Substitutions in an antibody Fv directed at a PepSY-like protein

The target was a beta-lactamase-inhibitor-like PepSY-like domain-containing protein from unclassified Sphingobacteriales.

Target sequence: MKNLILLAALFLSINAFAADKNPTVSDRVLKTFNQLFADAQDVHWSSIGKYTEASFKNGDVRTRAFLDKKGVLVKTIRYYNEEGLPFDVLYKVKKAYTRHDIWGVVEVSDCKATSYRITLKDHKNWYHVDVDAQGDIMLYKKYKRADA

Starting Fv, with heavy chain (HC) and light chain (LC) each numbered sequentially: VH: QVQLQQSDAELVKPGASVKISCKASGYTFTSYFMHWVKQKPEQGLEWIGYIYPIFDTTKYNEKFKGKATLTADKSSSTAYMQLNSLTSEDSAVYFCKMGLYSYWGQGTTLTVSS VL: DIVMTQSQKFMSTSLGNRVSVTCKASQNIGMLLAWFQQKPGQSPKTLIYSASNRASGVPDRFTGSGSGTDFTLTINNVQSEDLAEYFCQQSYTGTPTFGGGTKLEIK

Here is the predicted structure of the unmutated complex.
Amino acid sequence: MKNLILLAALFLSINAFAADKNPTVSDRVLKTFNQLFADAQDVHWSSIGKYTEASFKNGDVRTRAFLDKKGVLVKTIRYYNEEGLPFDVLYKVKKAYTRHDIWGVVEVSDCKATSYRITLKDHKNWYHVDVDAQGDIMLYKKYKRADA
Amino acid sequence: QVQLQQSDAELVKPGASVKISCKASGYTFTSYFMHWVKQKPEQGLEWIGYIYPIFDTTKYNEKFKGKATLTADKSSSTAYMQLNSLTSEDSAVYFCKMGLYSYWGQGTTLTVSS
Amino acid sequence: DIVMTQSQKFMSTSLGNRVSVTCKASQNIGMLLAWFQQKPGQSPKTLIYSASNRASGVPDRFTGSGSGTDFTLTINNVQSEDLAEYFCQQSYTGTPTFGGGTKLEIK
């Protein structure tokens, strides 16, 4: 069972503005989007502040892409399981948490850096760990499993 | 080249507040933990807390809750630590620190004296 | 909070010797242990992370070992520039804590 509450807690970018559902999407934004995400399915558009957001599936990976008015991709947020992690990140997390299972990953990328929030579990607890762009790991939150 | 430039040494009276700054350059400020550490000559190192700007989250050592407040200005790539209700026990060197790759600021000496 | 104990507060050795700095955690922390070096008048510098991984630019003569509760920093072929204080730190819980430090003197 996937914990959608954990994923929702990680949607934190430019949330000071009311979202505009079904905005007119500029040709610049569409061109960039179609070039970068040619295989995207179930695409939903919204407008938040000065950004246009596309929410879509790319294979099994749920993705949110944020583009500016010039059609430049400024940020992505990707949701996947442990198989999607780069090897070096997966290795570091597995080495640090040898008795835990990786349940889910939230990846946030901009033009220069990628960061992760990873949900782990053991037999008693859920764990939220943050992994910064240099691979440092911090336990952010721990709480008891309801299904234990 | 990563640099963490901290504000100058402070001499303050008990009961006052101080705000120490840490300006980061040479990396993507929002994508790395920024930690704060206290060092007293005889008592070693104490972790105060961190701010993680990409998720807009902070976490504090319970010992420093109410004493320290961590903020960041993403537009200027500057982290701040405010210390309130100062006593002589707050006299120390305070470091900002970028993650496990350990780019440390130069330290800010705080002296609380009547 | 997890207490990190460095039972040897001072150590003295000669050039070329091997020295071991120990660190004990009050509970199992897996391998989430780092070692820092602080030379007189300087900010601390990371030597070892994840118990055994050398940070970039750290000489091979520094090695870390251990897991669980007992950890060791070994300095082989001690050099004069190794005059420093050495701290361990855990980050297993959400509240990192440091050992009390071990001052290494070279005679």

All structures and binding outcomes here were computed, not measured.

The first design changed F to Y at HC position 33, which was predicted to hurt binding severely. HC F33 had rested against target D130, D132, D136 and M138, with a backbone hydrogen bond to D132. The variant could not be placed reliably on the target, suggesting that this site accommodated an added hydroxyl poorly.

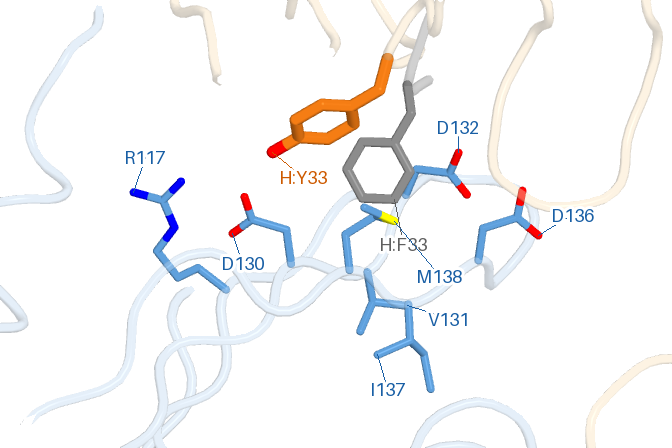
HC F33 (old side chain, gray) and Y33 (new, orange) are overlaid on the parent pose near target D130, D132, D136 and M138 (blue). The close-ups each come from a single predicted structure, whose polar contacts are dashed; some don't hold up in repeat predictions, and the text doesn't count them.

The predicted affinity conferred by Y to D at HC position 32, L to Y at HC position 100 and Y to I at LC position 92 trailed far behind that of the parent sequence. HC Y32 had contacted target A133 and Q134, and HC L100 had engaged target D136. No dependable binding mode remained. An aspartate near this acidic surface may have been repelled, although its effect was not isolated.

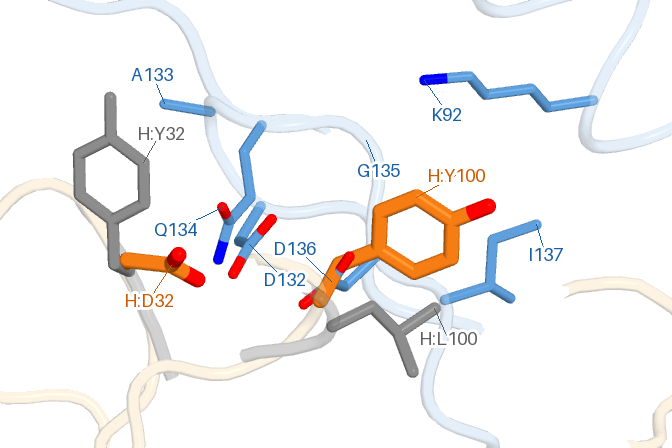
HC L to Y at 100 and Y to D at 32 are overlaid on the parent pose near target A133, Q134 and D136.

With Y to Q at HC position 52, D to G at 56 and S to L at 102 introduced, modelled affinity fell sharply, and the binder's placement became uncertain. Of the replaced residues, only HC Y52 had made steady contacts, packing against target D130 and D132 and hydrogen-bonding to S115 and the V131 backbone. The other substitutions could still have altered loop shape.

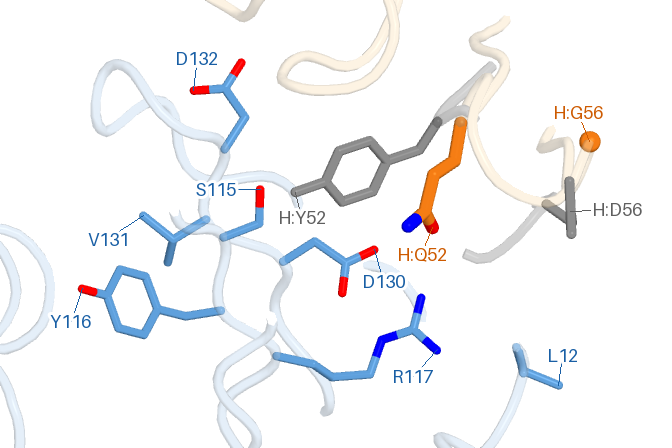
HC Y to Q at 52 and D to G at 56 are overlaid on the parent pose near target S115, D130 and D132.

Changing Y to Q at HC position 101, M to G at LC position 31 and T to S at LC position 93 was expected to leave the Fv binding much more tightly. HC Y101 had only grazed the target, whereas the glutamine lay against target Q134 and hydrogen-bonded to its backbone. Contacts at the substituted LC positions were unchanged, but nearby LC Y92 gained packing against target Y97, so either chain may have contributed. This design became the parent sequence.

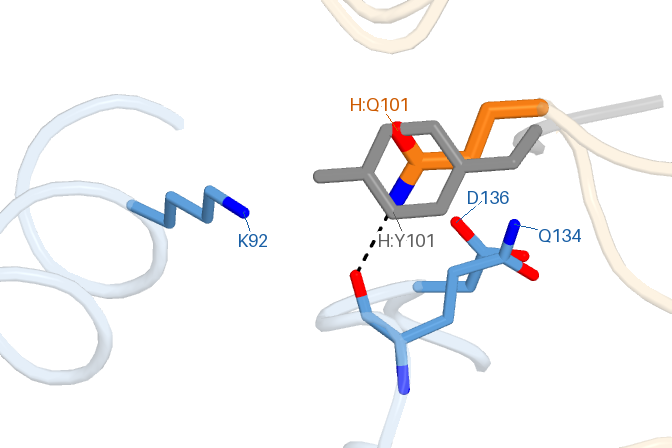
HC Y to Q at 101 is shown with target Q134 and D136.

Carrying Y to N at HC position 52, K to Y at 59 and S to M at 102, the modelled complex appeared far less stable than the parent's. HC N52 kept only the hydrogen bond to target S115. HC Y59 met target Y140 but lacked the lysine's bond to the target L139 backbone, and HC positions 101 and 102 both lost bonds to target Q134. New contacts elsewhere apparently did not compensate.

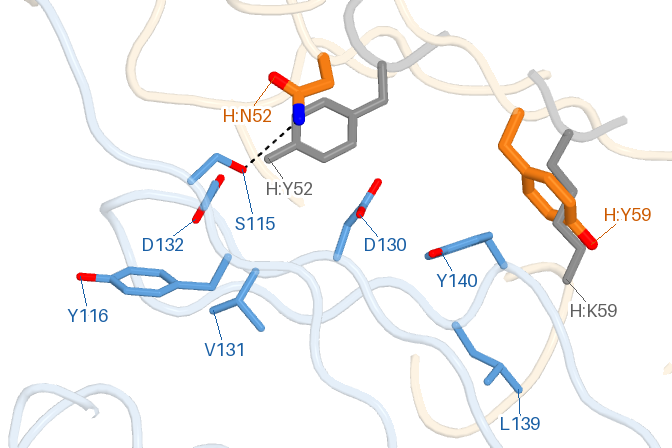
HC Y to N at 52 and K to Y at 59 are shown with target S115, L139 and Y140.

The next design changed G to S at HC position 99, L to S at LC position 32 and Y to F at LC position 92. It was predicted to weaken binding greatly. The Fv shifted, with LC F92 meeting target Y91 and K95 instead of Y97. LC position 32 left target A96, while HC H35 and LC P96 came away from target M138.

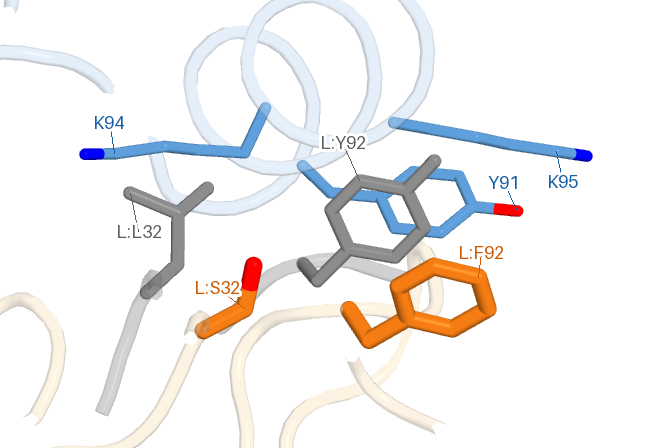
LC Y to F at 92 and L to S at 32 are shown near target Y91, K94 and K95, with the parent overlaid on the new pose.

The computed affinity conferred by F to H at HC position 33, Y to Q at 52 and T to G at 57 was far below the parent's. The original rings had covered target D130 and D132, while HC T57 had reached target R117 and Y140. Lost packing was a plausible cause, but the new arrangement was too uncertain to interpret.

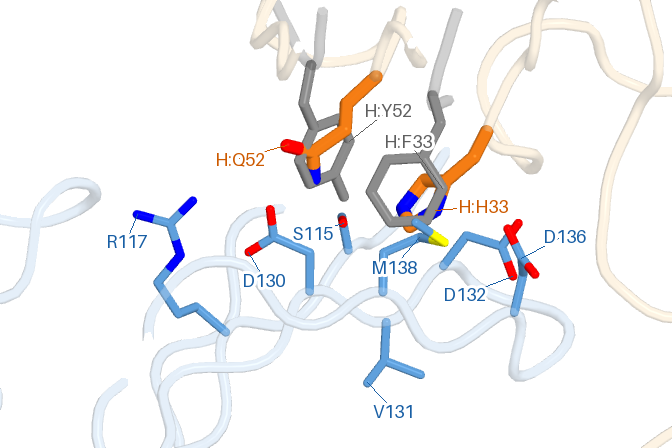
HC F to H at 33 and Y to Q at 52 are shown with target S115, D130 and D132.

With K to F at HC position 59 introduced alone, predicted affinity fell steeply. The substitution traded a hydrogen bond to the target L139 backbone for packing against target Y140. Farther away, HC Q101 lost its bond to target Q134 and LC Y92 its packing on target Y97, suggesting costs beyond the substituted site.

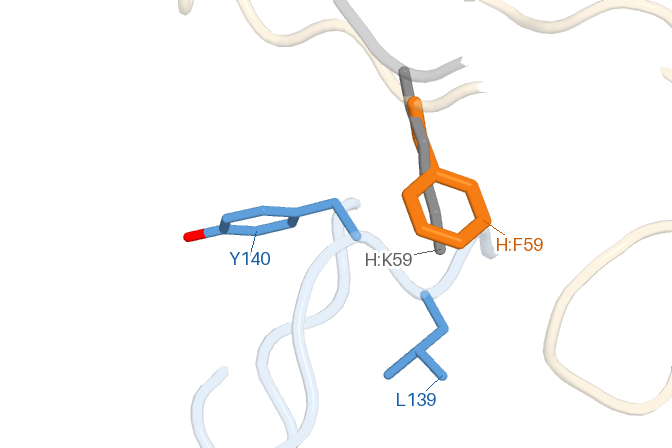
HC K to F at 59 is shown with target L139 and Y140.

Combining Y to A at HC position 52, K to F at 59 and Q back to Y at 101 was expected to make binding tighter. HC A52 made no steady contact, HC F59 met target Y140, and HC Y101 lay against target D136. HC T30 gained a hydrogen bond to target D110, while HC F33 gained target V131 but lost its D136 contact and D132 bond. Since HC F59 alone had scored poorly, its effect seemed to depend on context, with the small alanine perhaps letting the loops settle differently. All three substitutions were carried forward.

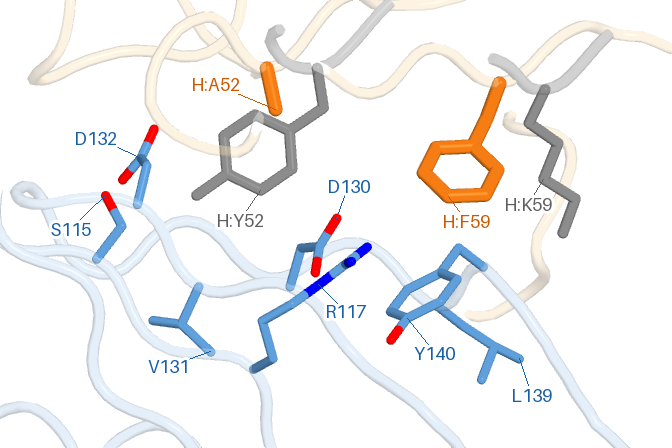
HC Y to A at 52 and K to F at 59 are shown with target S115, V131 and Y140.

Carrying I to V at HC position 54, the modelled complex appeared less stable than the parent's. Valine retained target V108 and S115 but no longer reached D110 or T114. Isoleucine's extra carbon apparently supplied packing that a new bond from HC T57 to target R117 could not replace.

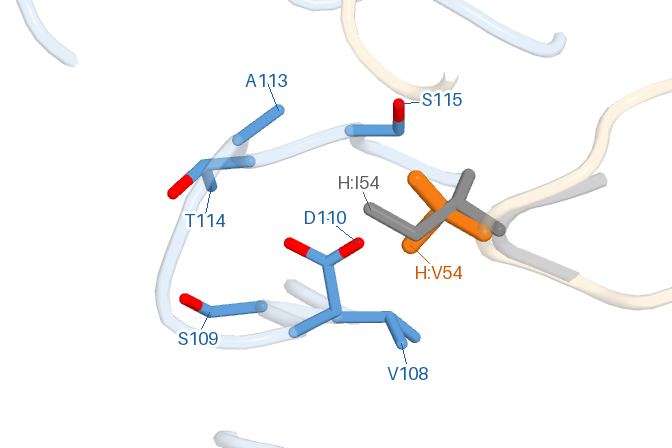
HC I to V at 54 is shown with target V108, D110, T114 and S115.

Another design changed Y to T at HC position 32, which was predicted to help binding. Both side chains lay against target Q134, so the contacts did not explain the gain. The threonine entered the parent sequence.

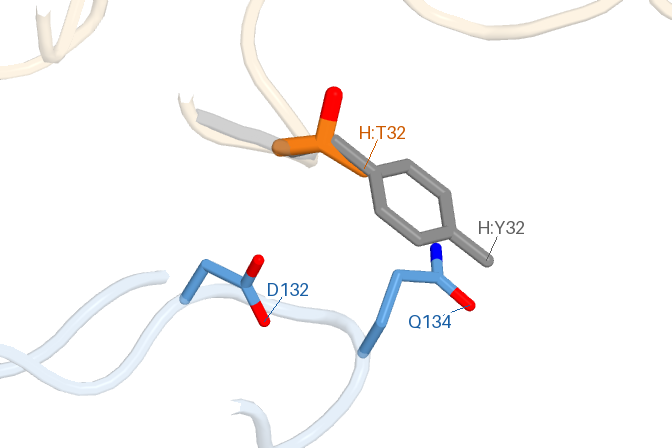
HC Y to T at 32 is shown with target D132 and Q134.

The predicted affinity conferred by F to L at HC position 59, L to V at LC position 32 and Y to S at LC position 92 trailed the parent's. HC L59 still met target Y140, but LC V32 lost target A96 and Y97, and LC S92 merely brushed that tyrosine. The backbone bonds from LC position 92 to target Y97 and from LC G94 to target L139 also disappeared. The smaller LC side chains probably fell short of the target helix.

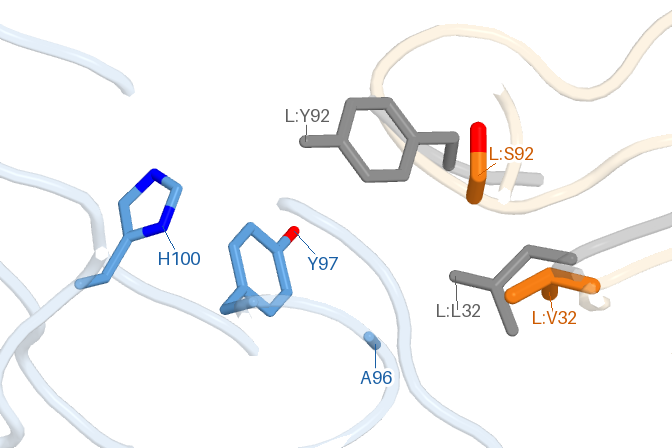
LC Y to S at 92 and L to V at 32 are shown with target A96, Y97 and H100.

With D to Y at HC position 56, G to Y at HC position 99 and Y to M at LC position 92 introduced, computed affinity dropped markedly, and no credible complex emerged. A ring replacing HC G99 may have crowded target D136, and removing LC Y92 may have cost packing against target Y97.

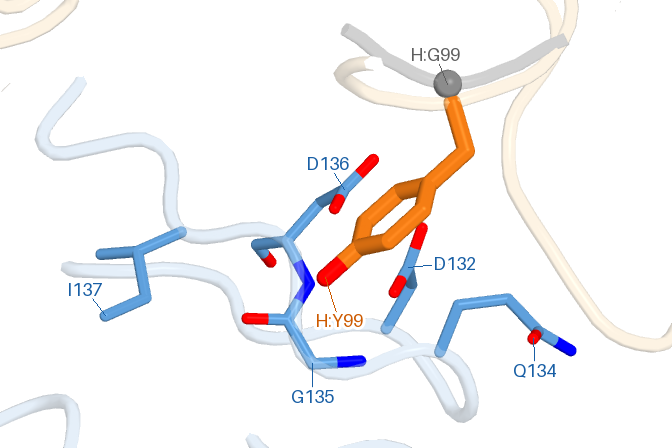
HC G to Y at 99 is overlaid on the parent pose near target Q134, G135 and D136.

Changing T to N at HC position 28, S to V at 31 and F to I at 55 was expected to leave the Fv binding far less tightly. HC T28 had touched target K112, HC S31 had paired backbones with target A133, and HC F55 had spanned target V108, S115, Y116, R117 and D130. Isoleucine might not cover that broad patch, though no reliable structure emerged to confirm this.

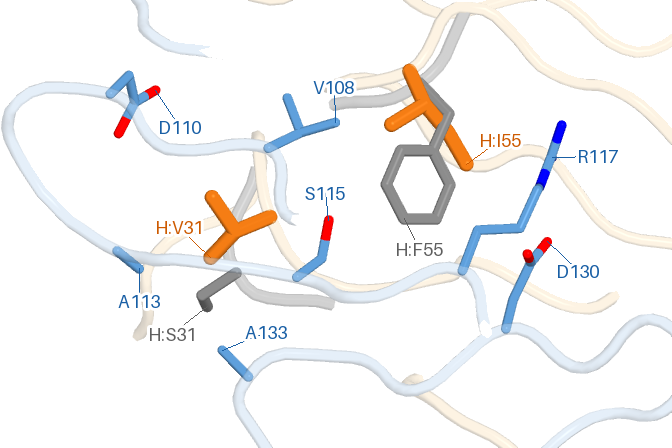
HC F to I at 55 and S to V at 31 are shown with target V108, R117 and A133.

Carrying T to I at HC position 28, I to F at HC position 54 and P to E at LC position 96, the modelled complex appeared much less stable than the parent's and had no well-defined geometry. Phenylalanine may have been too bulky where HC I54 had fitted against target V108 and S115. Glutamate also brought charge to where LC P96 had met the nonpolar target M138.

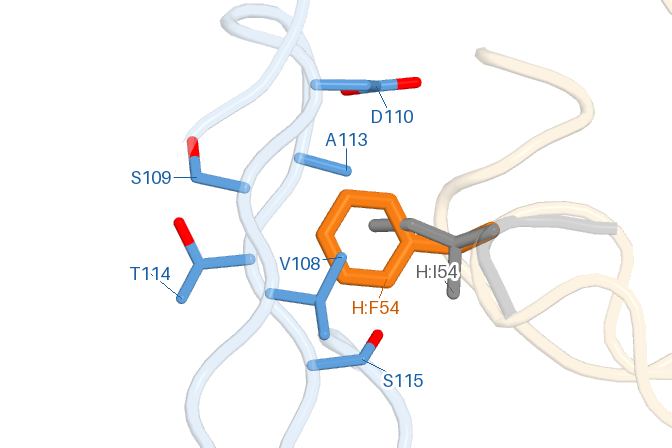
HC I to F at 54 is overlaid on the parent pose near target V108, D110 and S115.

The best design overall was predicted to bind far better than the starting Fv. It carried Y to T at HC position 32, Y to A at 52 and K to F at 59, together with M to G at LC position 31 and T to S at 93.

Final sequence: VH: QVQLQQSDAELVKPGASVKISCKASGYTFTSTFMHWVKQKPEQGLEWIGYIAPIFDTTFYNEKFKGKATLTADKSSSTAYMQLNSLTSEDSAVYFCKMGLYSYWGQGTTLTVSS VL: DIVMTQSQKFMSTSLGNRVSVTCKASQNIGGLLAWFQQKPGQSPKTLIYSASNRASGVPDRFTGSGSGTDFTLTINNVQSEDLAEYFCQQSYSGTPTFGGGTKLEIK

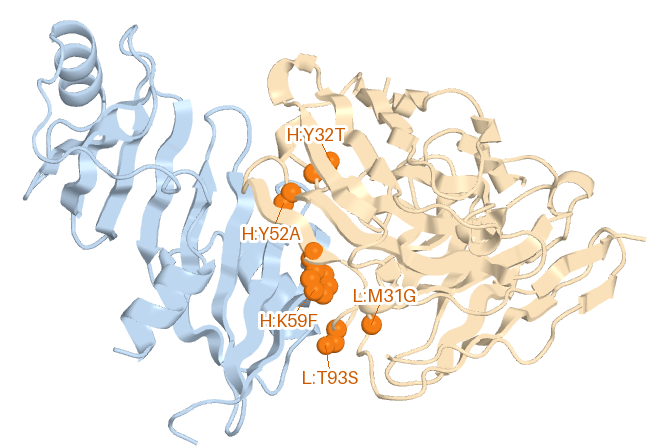
The final complex is shown with the target pale blue, the binder pale orange and side chains differing from the start as orange spheres.

The predictions favored nonpolar side chains fitted to the target's strands: HC F33 over target D130 to D132, HC I54 and F55 around target V108 and S115, and HC L100 and LC P96 on target M138, alongside the rings of HC H35, W47 and Y50. They also favored keeping the sizeable LC L32 and Y92 against target A96 and Y97. Hydrogen bonds came from HC T30 and Y50 and from the backbones of HC S31, HC L100, LC Y92 and LC G94. Threonine was preferred to tyrosine at HC position 32, while HC F59 was favored only alongside HC A52 and Y101.

The clearest things to avoid were tyrosine at HC position 33 and the shorter valine at HC position 54. On the weaker evidence of combined substitutions, the predictions also disfavored enlarging HC G99 or I54, removing the HC F55 ring, shrinking LC L32 and Y92, and placing charge beside target M138.